Interviewer: The target is a tetratricopeptide repeat protein from Deinococcus: MKPSLSAAADALHTAEQAWAAGKPQRARPQLEQALDLLTRLRPSQDRDALLARTHLGLHQLSEQAGQQGRSERHLRWGVSYARTAGDGAVRTYAQEMWNRWQSHSRQ

The starting nanobody, numbered sequentially, is: EVQLVESGGGLVQTGDSLRLSCAASGSVSSISDWAWFRQAPGKQRELVARVDSDGNAYYADFAKVRFTISRDTAKQTVYLQMSSLRPEDTAVYYCAVQRGSSDYWGQGTQVTVSS

Computed backbone of the complex, before any changes:
């Protein structure tokens, strides 16, 4: 598939629907596809907004699967991209997830 | 697969400068973003700086005046130039990259800043 913002957004949307339906095994490949598409695009605020949302989705999946190392790495990338996304809602969401994670994480 | 090796850490005094290096090897041509993170004792790992494939850099607030991230694409190496170091900069510094759907992390290099 040729990388584009719209192709990545479609994969992300599909993943979000699968997650909402309780099907994490179907969500993960779509999130990974979105990451692959986005990382091949030229940097932009729109790319970073989608990267942030995608990483935050992978963080949630990894948390549910007990994959603490993967969960932490995705959260850190997600917060980083959220800061360059140019989208206040994405930045706020990333901060809320970071705060929640720190309040429940082990040292 | 990408392998990352950090170097350049050490013990320095307040006010000193250090330059950290991170050399990447393996499947390096598709790396989209390079970053430095740090972890102080008893704290969570935090972003220091990130540079994208266009060379645009983003810095955490604590780093934005005193630190500079840069890339040498010919050497597949990223640098963190740290100036005016303070005791609160004491941490293990980690290099990380985003490549496709995968990320890779180095083992870290210790920076200790004494008063």
């Amino acid at each position: 598939m040729k990388p584009s913002l719209s192709a990545a957004a479609d994969a992300l949307h599909t993943a979000e629907q699968a997650w909402a339906a309780g099907k994490p095994q179907r969500a993960r490949p779509q999130l990974e596809q979105a990451l692959d598409l986005l990382t091949r695009l030229r940097p932009s605020q729109d790319r970073d907004a989608l990267l942030a949302r995608t990483h935050l989705g992978l963080h949630q999946l990894s948390e549910q699967a007990g994959q603490q190392g993967r969960s932490e790495r995705h959260l850190r990338w997600g917060v980083s991209y959220a800061r360059t996304a140019g989208d206040g809602a994405v930045r706020t969401y990333a901060q809320e997830m970071w705060n929640r994670w720190q309040s429940h994480s082990r040292q | 697969e990408v392998q990352l090796v950090e170097s350049g850490g050490g013990l320095v005094q307040t006010g000193d400068s250090l330059r950290l290096s991170c050399a990447a090897s393996g499947s390096v041509s598709s790396i989209s973003d390079w970053a430095w993170f740090r972890q102080a004792p008893g704290k969570q790992r935090e972003l220091v700086a990130r540079v994208d494939s266009d060379g645009n850099a983003y810095y955490a607030d604590f780093a934005k005046v005193r630190f500079t991230i840069s890339r040498d694409t010919a050497k597949q190496t990223v640098y963190l130039q740290m100036s005016s170091l303070r005791p609160e900069d004491t941490a293990v510094y980690y290099c990380a990259v985003q490549r496709g759907s995968s990320d890779y992390w180095g083992q870290g290099t210790q920076v200790t800043v004494s008063s």

Designer: Every structure and binding outcome here is computed rather than measured.

Interviewer: What do the binder substitutions Y58N and S101D do to the strength of the complex?

Designer: They are predicted to weaken it, so the starting design remains the reference. N58 trades packing against the target's R83 for a hydrogen bond. D101 loses target L35 and puts negative charge beside E32, probably causing repulsion.

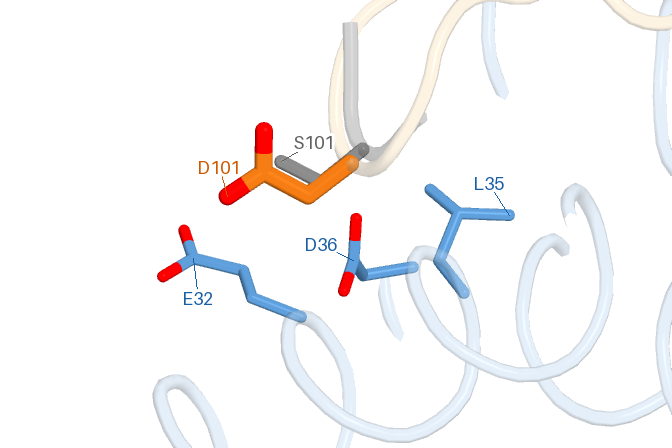
S101D near E32, L35 and D36, with the old side chain gray, the new orange and target residues blue. Dashes in these pictures mark polar contacts in a single prediction; the text counts only contacts that most of the models share.

Interviewer: What happens to affinity with S53T and D103N?

Designer: Predicted affinity falls. Position 53 only grazes the target's P43 either way. Neutral N103 loses the salt bridge to target R73 and the hydrogen bond to W77, plausibly the greater cost.

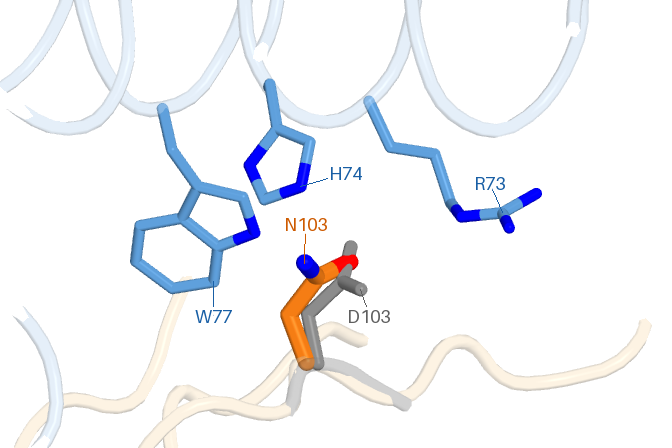
D103N near target R73, H74 and W77.

Interviewer: Where does R50N with V97H stand?

Designer: Far behind the reference in the predictions, with no reliable binding pose. V97 scarcely reaches the target, whereas R50 hydrogen-bonds to target S80 and T84 and rests against Y81. Asparagine may be too short to do likewise.

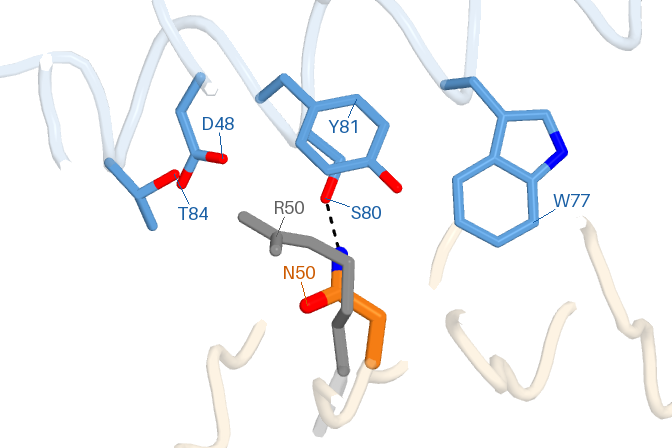
R50N amid target S80, Y81 and T84.

Interviewer: Is R50N with G100N a gain-of-binding variant?

Designer: No, predicted binding drops sharply, and placement is again uncertain. G100 only brushes target L35, D36 and T39. Suspicion falls on the shared R50N, though neither round isolates it.

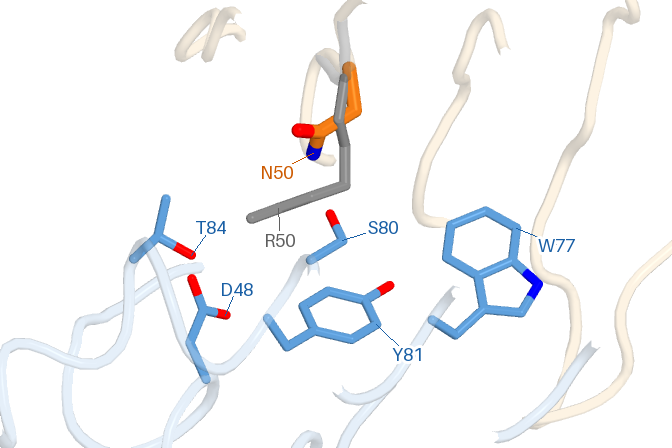
R50N laid onto the reference pose, near target S80, Y81 and T84.

Interviewer: Do A35I and Q98D leave affinity unchanged?

Designer: No, predicted affinity increases, and this becomes the reference. I35 offers the target's W77 more hydrophobic surface than alanine. D98 keeps glutamine's hydrogen bond to target H55 and adds one to Y81, which loses its bond to binder D33. Binder I31 also gains packing against target R40 and L41. Either substitution could be responsible.

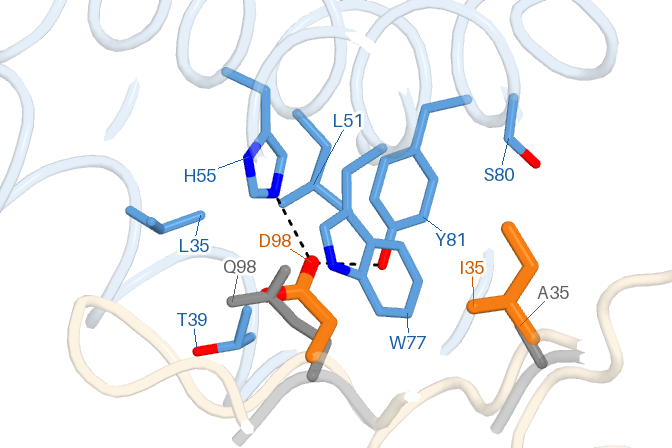
Q98D and A35I with target H55, W77 and Y81.

Interviewer: Rate I31L with S32T: helps, hurts, or neutral?

Designer: It helps in the model, and both carry forward into the reference. L31 keeps the packing against target R40 and L41 and adds a backbone hydrogen bond to R47. T32, one methyl larger than serine, settles against target T39, whose backbone now bonds to binder S29. CDR1 seems better seated.

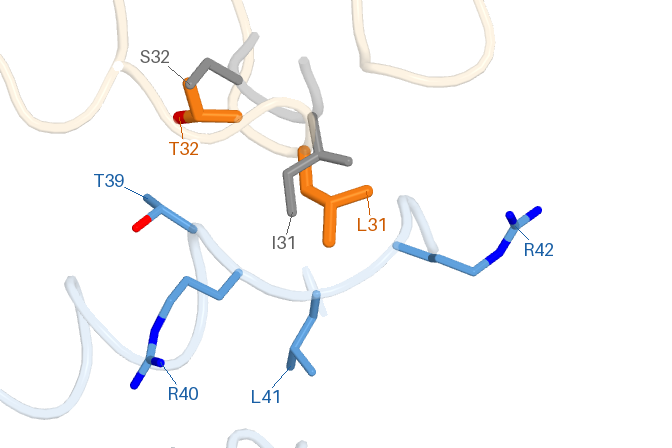
I31L and S32T beside target T39, R40 and L41.

Interviewer: What do I35A and D98L do to the complex?

Designer: They weaken it greatly in the predictions. A35 still touches the target's W77, with less bulk. L98 fits among aspartate's neighbours but cannot hydrogen-bond to target H55 or Y81. Binder S29 and L31 lose their hydrogen bonds too.

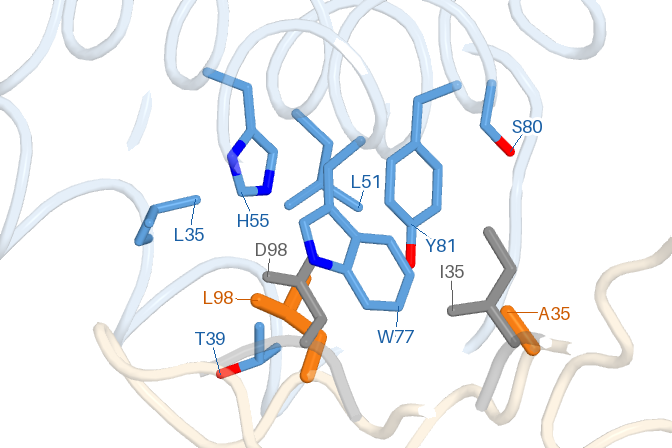
D98L and I35A with target H55, W77 and Y81.

Interviewer: How does affinity respond to D103G and Y104V?

Designer: Computed affinity holds about steady, and the reference stays. D103's salt bridge, by now with target R70, disappears, as does Y104's backbone bond to target R73. Those contacts appear dispensable here, or are offset by binder S101 meeting target E32.

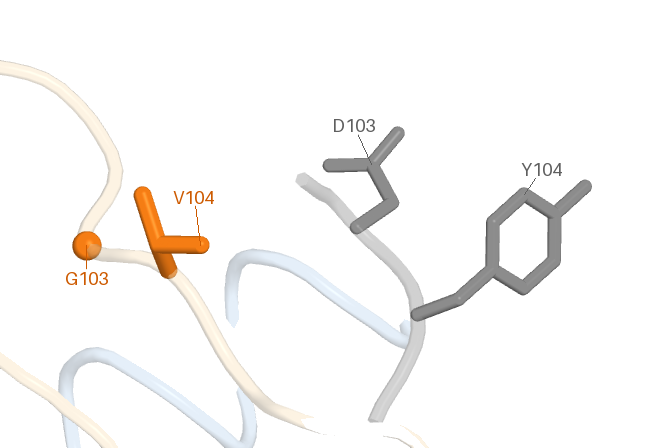
D103G and Y104V, with the old binder laid onto the new pose.

Interviewer: Where do D98E and S102K place the binder?

Designer: Far behind the reference, with a shifted predicted pose. Neither new residue holds a steady contact, so their predecessors' bonds to target H55, Y81 and R73 vanish. Glutamate may fit poorly, or lysine may be repelled by R73.

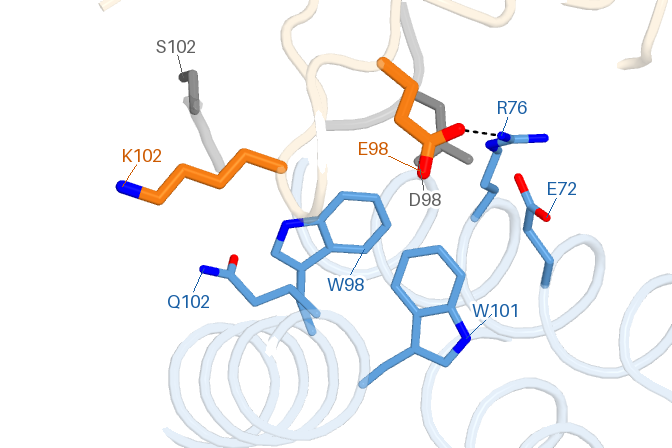
D98E and S102K, with the old binder laid onto the new pose, near target E72, R76 and W101.

Interviewer: Do S53G and D103L gain binding?

Designer: No, they lose heavily in the model, leaving no dependable pose. Leucine cannot form the salt bridge with target R70, but neither can the tolerated G103, and S53 hardly meets target P43. The contacts don't explain this result.

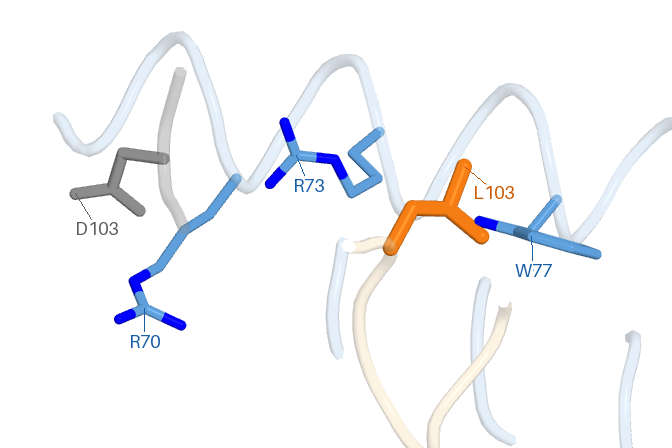
D103L laid onto the reference pose, near target R70, R73 and W77.

Interviewer: Is affinity intact after L31I and R99E?

Designer: No, expected affinity plunges, and the pose is unresolved. L31I reverses part of the CDR1 change beside target R40 and L41. R99 has no stable partner, so any effect of reversing its charge may be indirect.

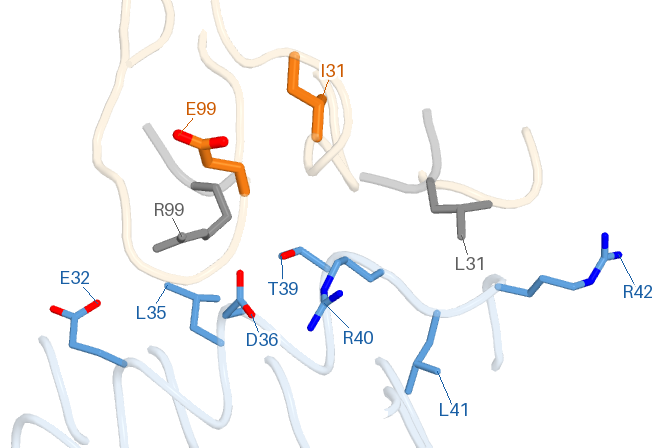
L31I and R99E laid onto the reference pose, near target D36, R40 and L41.

Interviewer: How would you rate T32H with I35W?

Designer: It hurts predicted binding badly. H32 still meets target T39, and W35 extends beyond target W77 to S80 and Y81. But binder S29 and L31 lose their hydrogen bonds, suggesting that the added bulk displaces CDR1.

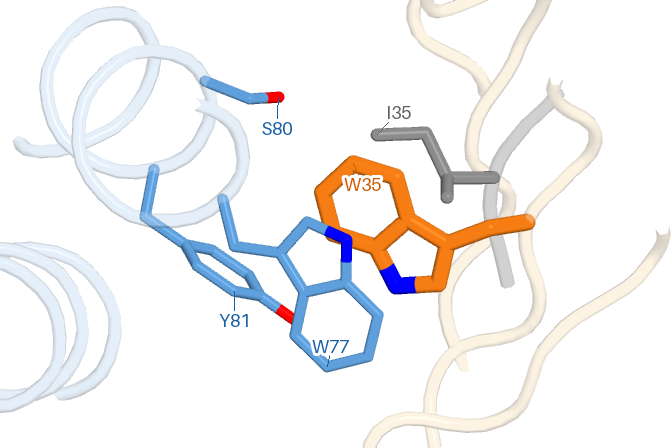
I35W beside target W77, S80 and Y81.

Interviewer: How do D33T and D52V affect the complex?

Designer: The modelled complex is far weaker, with no trustworthy pose. D33 normally pairs with the target's R47, and D52 lies against target P43. Removing two negative charges probably suits this arginine-rich stretch poorly.

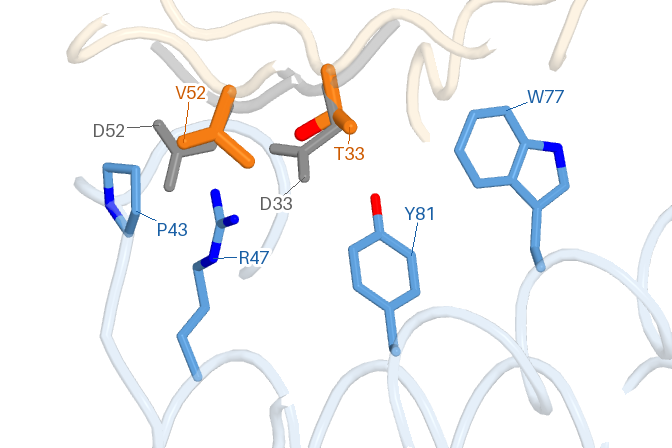
D33T and D52V near target P43, R47 and Y81.

Interviewer: What happens to affinity with T32I and D98T?

Designer: Predicted affinity falls steeply. I32 loses threonine's contact with target T39. T98 retains only packing against target W77, without bonds to H55 or Y81, so being small and polar seems insufficient here.

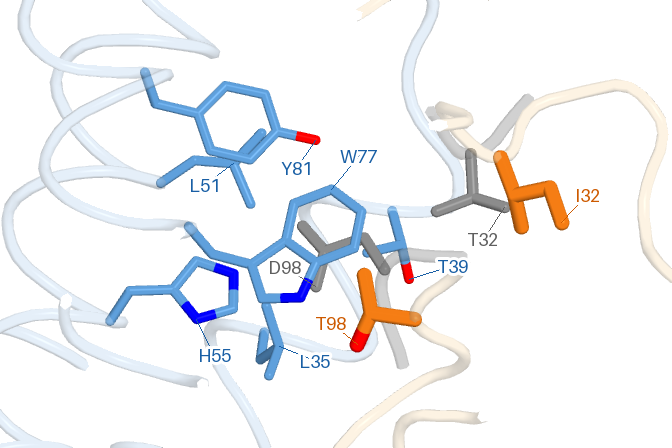
D98T and T32I with target T39, H55, W77 and Y81.

Interviewer: Where does D98L with R99E stand?

Designer: Behind the reference in predicted binding. Leucine again preserves packing while giving up the bonds to target H55 and Y81. Position 99 remains unengaged, though binder G100 gains a backbone bond to target T39.

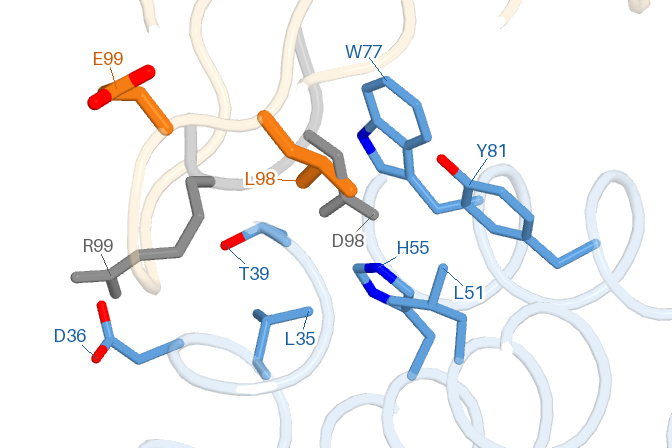
D98L and R99E near target T39, H55 and Y81.

Interviewer: Should L31F with D33L count as a gain?

Designer: No, it is a large predicted loss, without a credible pose. L33 cannot form the salt bridge to target R47, and phenylalanine may crowd leucine's place against target R40 and L41.

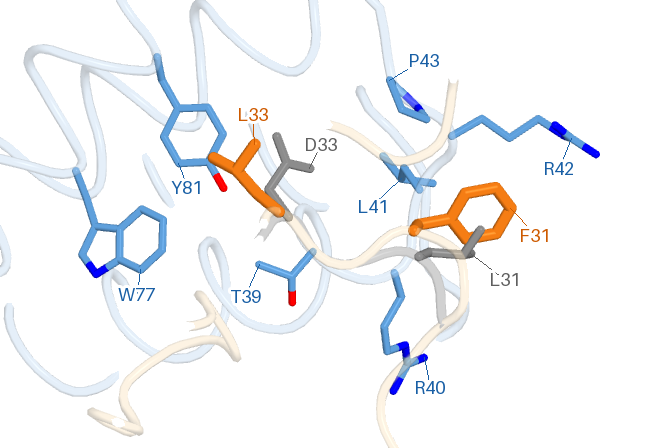
L31F and D33L near target R40, L41 and Y81.

Interviewer: Do R50G and R99K preserve affinity?

Designer: No, computed affinity drops sharply, and placement is uncertain. R99K conserves charge at a position without steady contacts. Glycine removes R50's packing against target W77 and Y81 and its bonds to S80 and T84, the likelier cause.

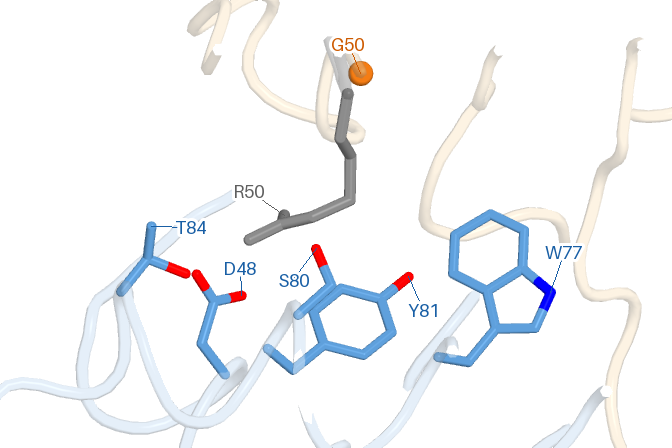
R50G laid onto the reference pose, near target W77, S80, Y81 and T84.

Interviewer: Do D54W and D98Q help, hurt, or neither?

Designer: They hurt greatly in the predictions. W54 lies against target R42 and P43 but forfeits the salt bridge to R42. Q98 still bonds to target H55 and Y81, yet loses T39, while binder L31 loses its packing. Those two bonds alone apparently aren't enough.

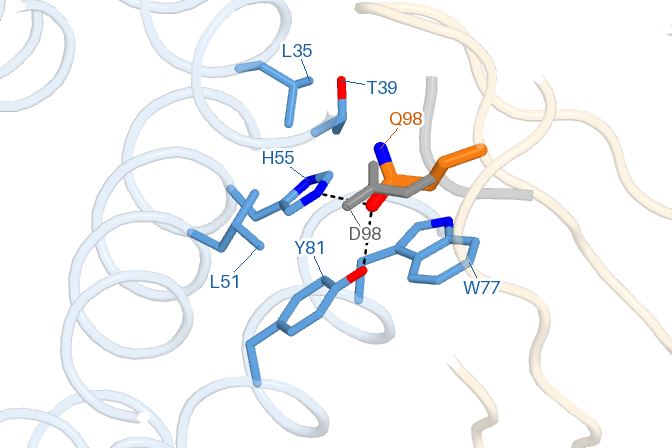
D98Q with target T39, H55, W77 and Y81.

Interviewer: Which design is best overall?

Designer: The one carrying I31L, S32T, A35I and Q98D, with a confidently modelled interface and far better predicted binding than the start: EVQLVESGGGLVQTGDSLRLSCAASGSVSSLTDWIWFRQAPGKQRELVARVDSDGNAYYADFAKVRFTISRDTAKQTVYLQMSSLRPEDTAVYYCAVDRGSSDYWGQGTQVTVSS

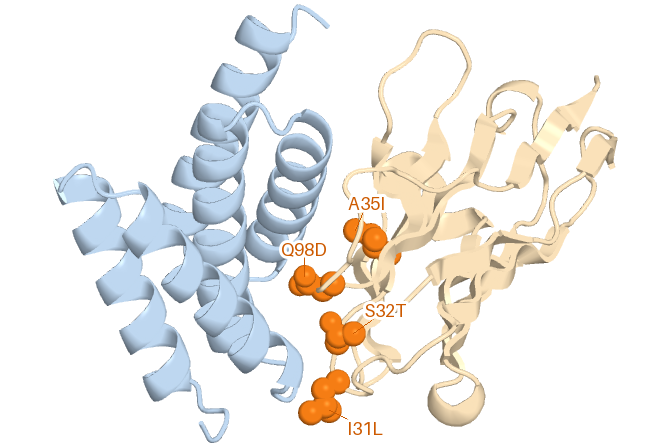
The final complex, with the target pale blue, the binder pale orange and the substituted side chains as orange spheres.

Interviewer: What does this target want from a binder?

Designer: The predictions favor surrounding the target's W77 and Y81 with a medium-sized hydrophobic side chain at binder position 35, aspartate at 98 bonding to target H55 and Y81, and a long arginine at 50 reaching target S80 and T84. They also favor leucine at 31 and threonine at 32 along target T39 to L41, and acidic residues at 33 and 54 facing target R47 and R42.

They argue against shortening 50, removing those acids, replacing D98, or putting large rings at 31, 32 or 35. The salt bridge from 103 appears optional in the improved design, though not every replacement there fares equally. Because the substitutions come in pairs, each single-position preference remains an inference.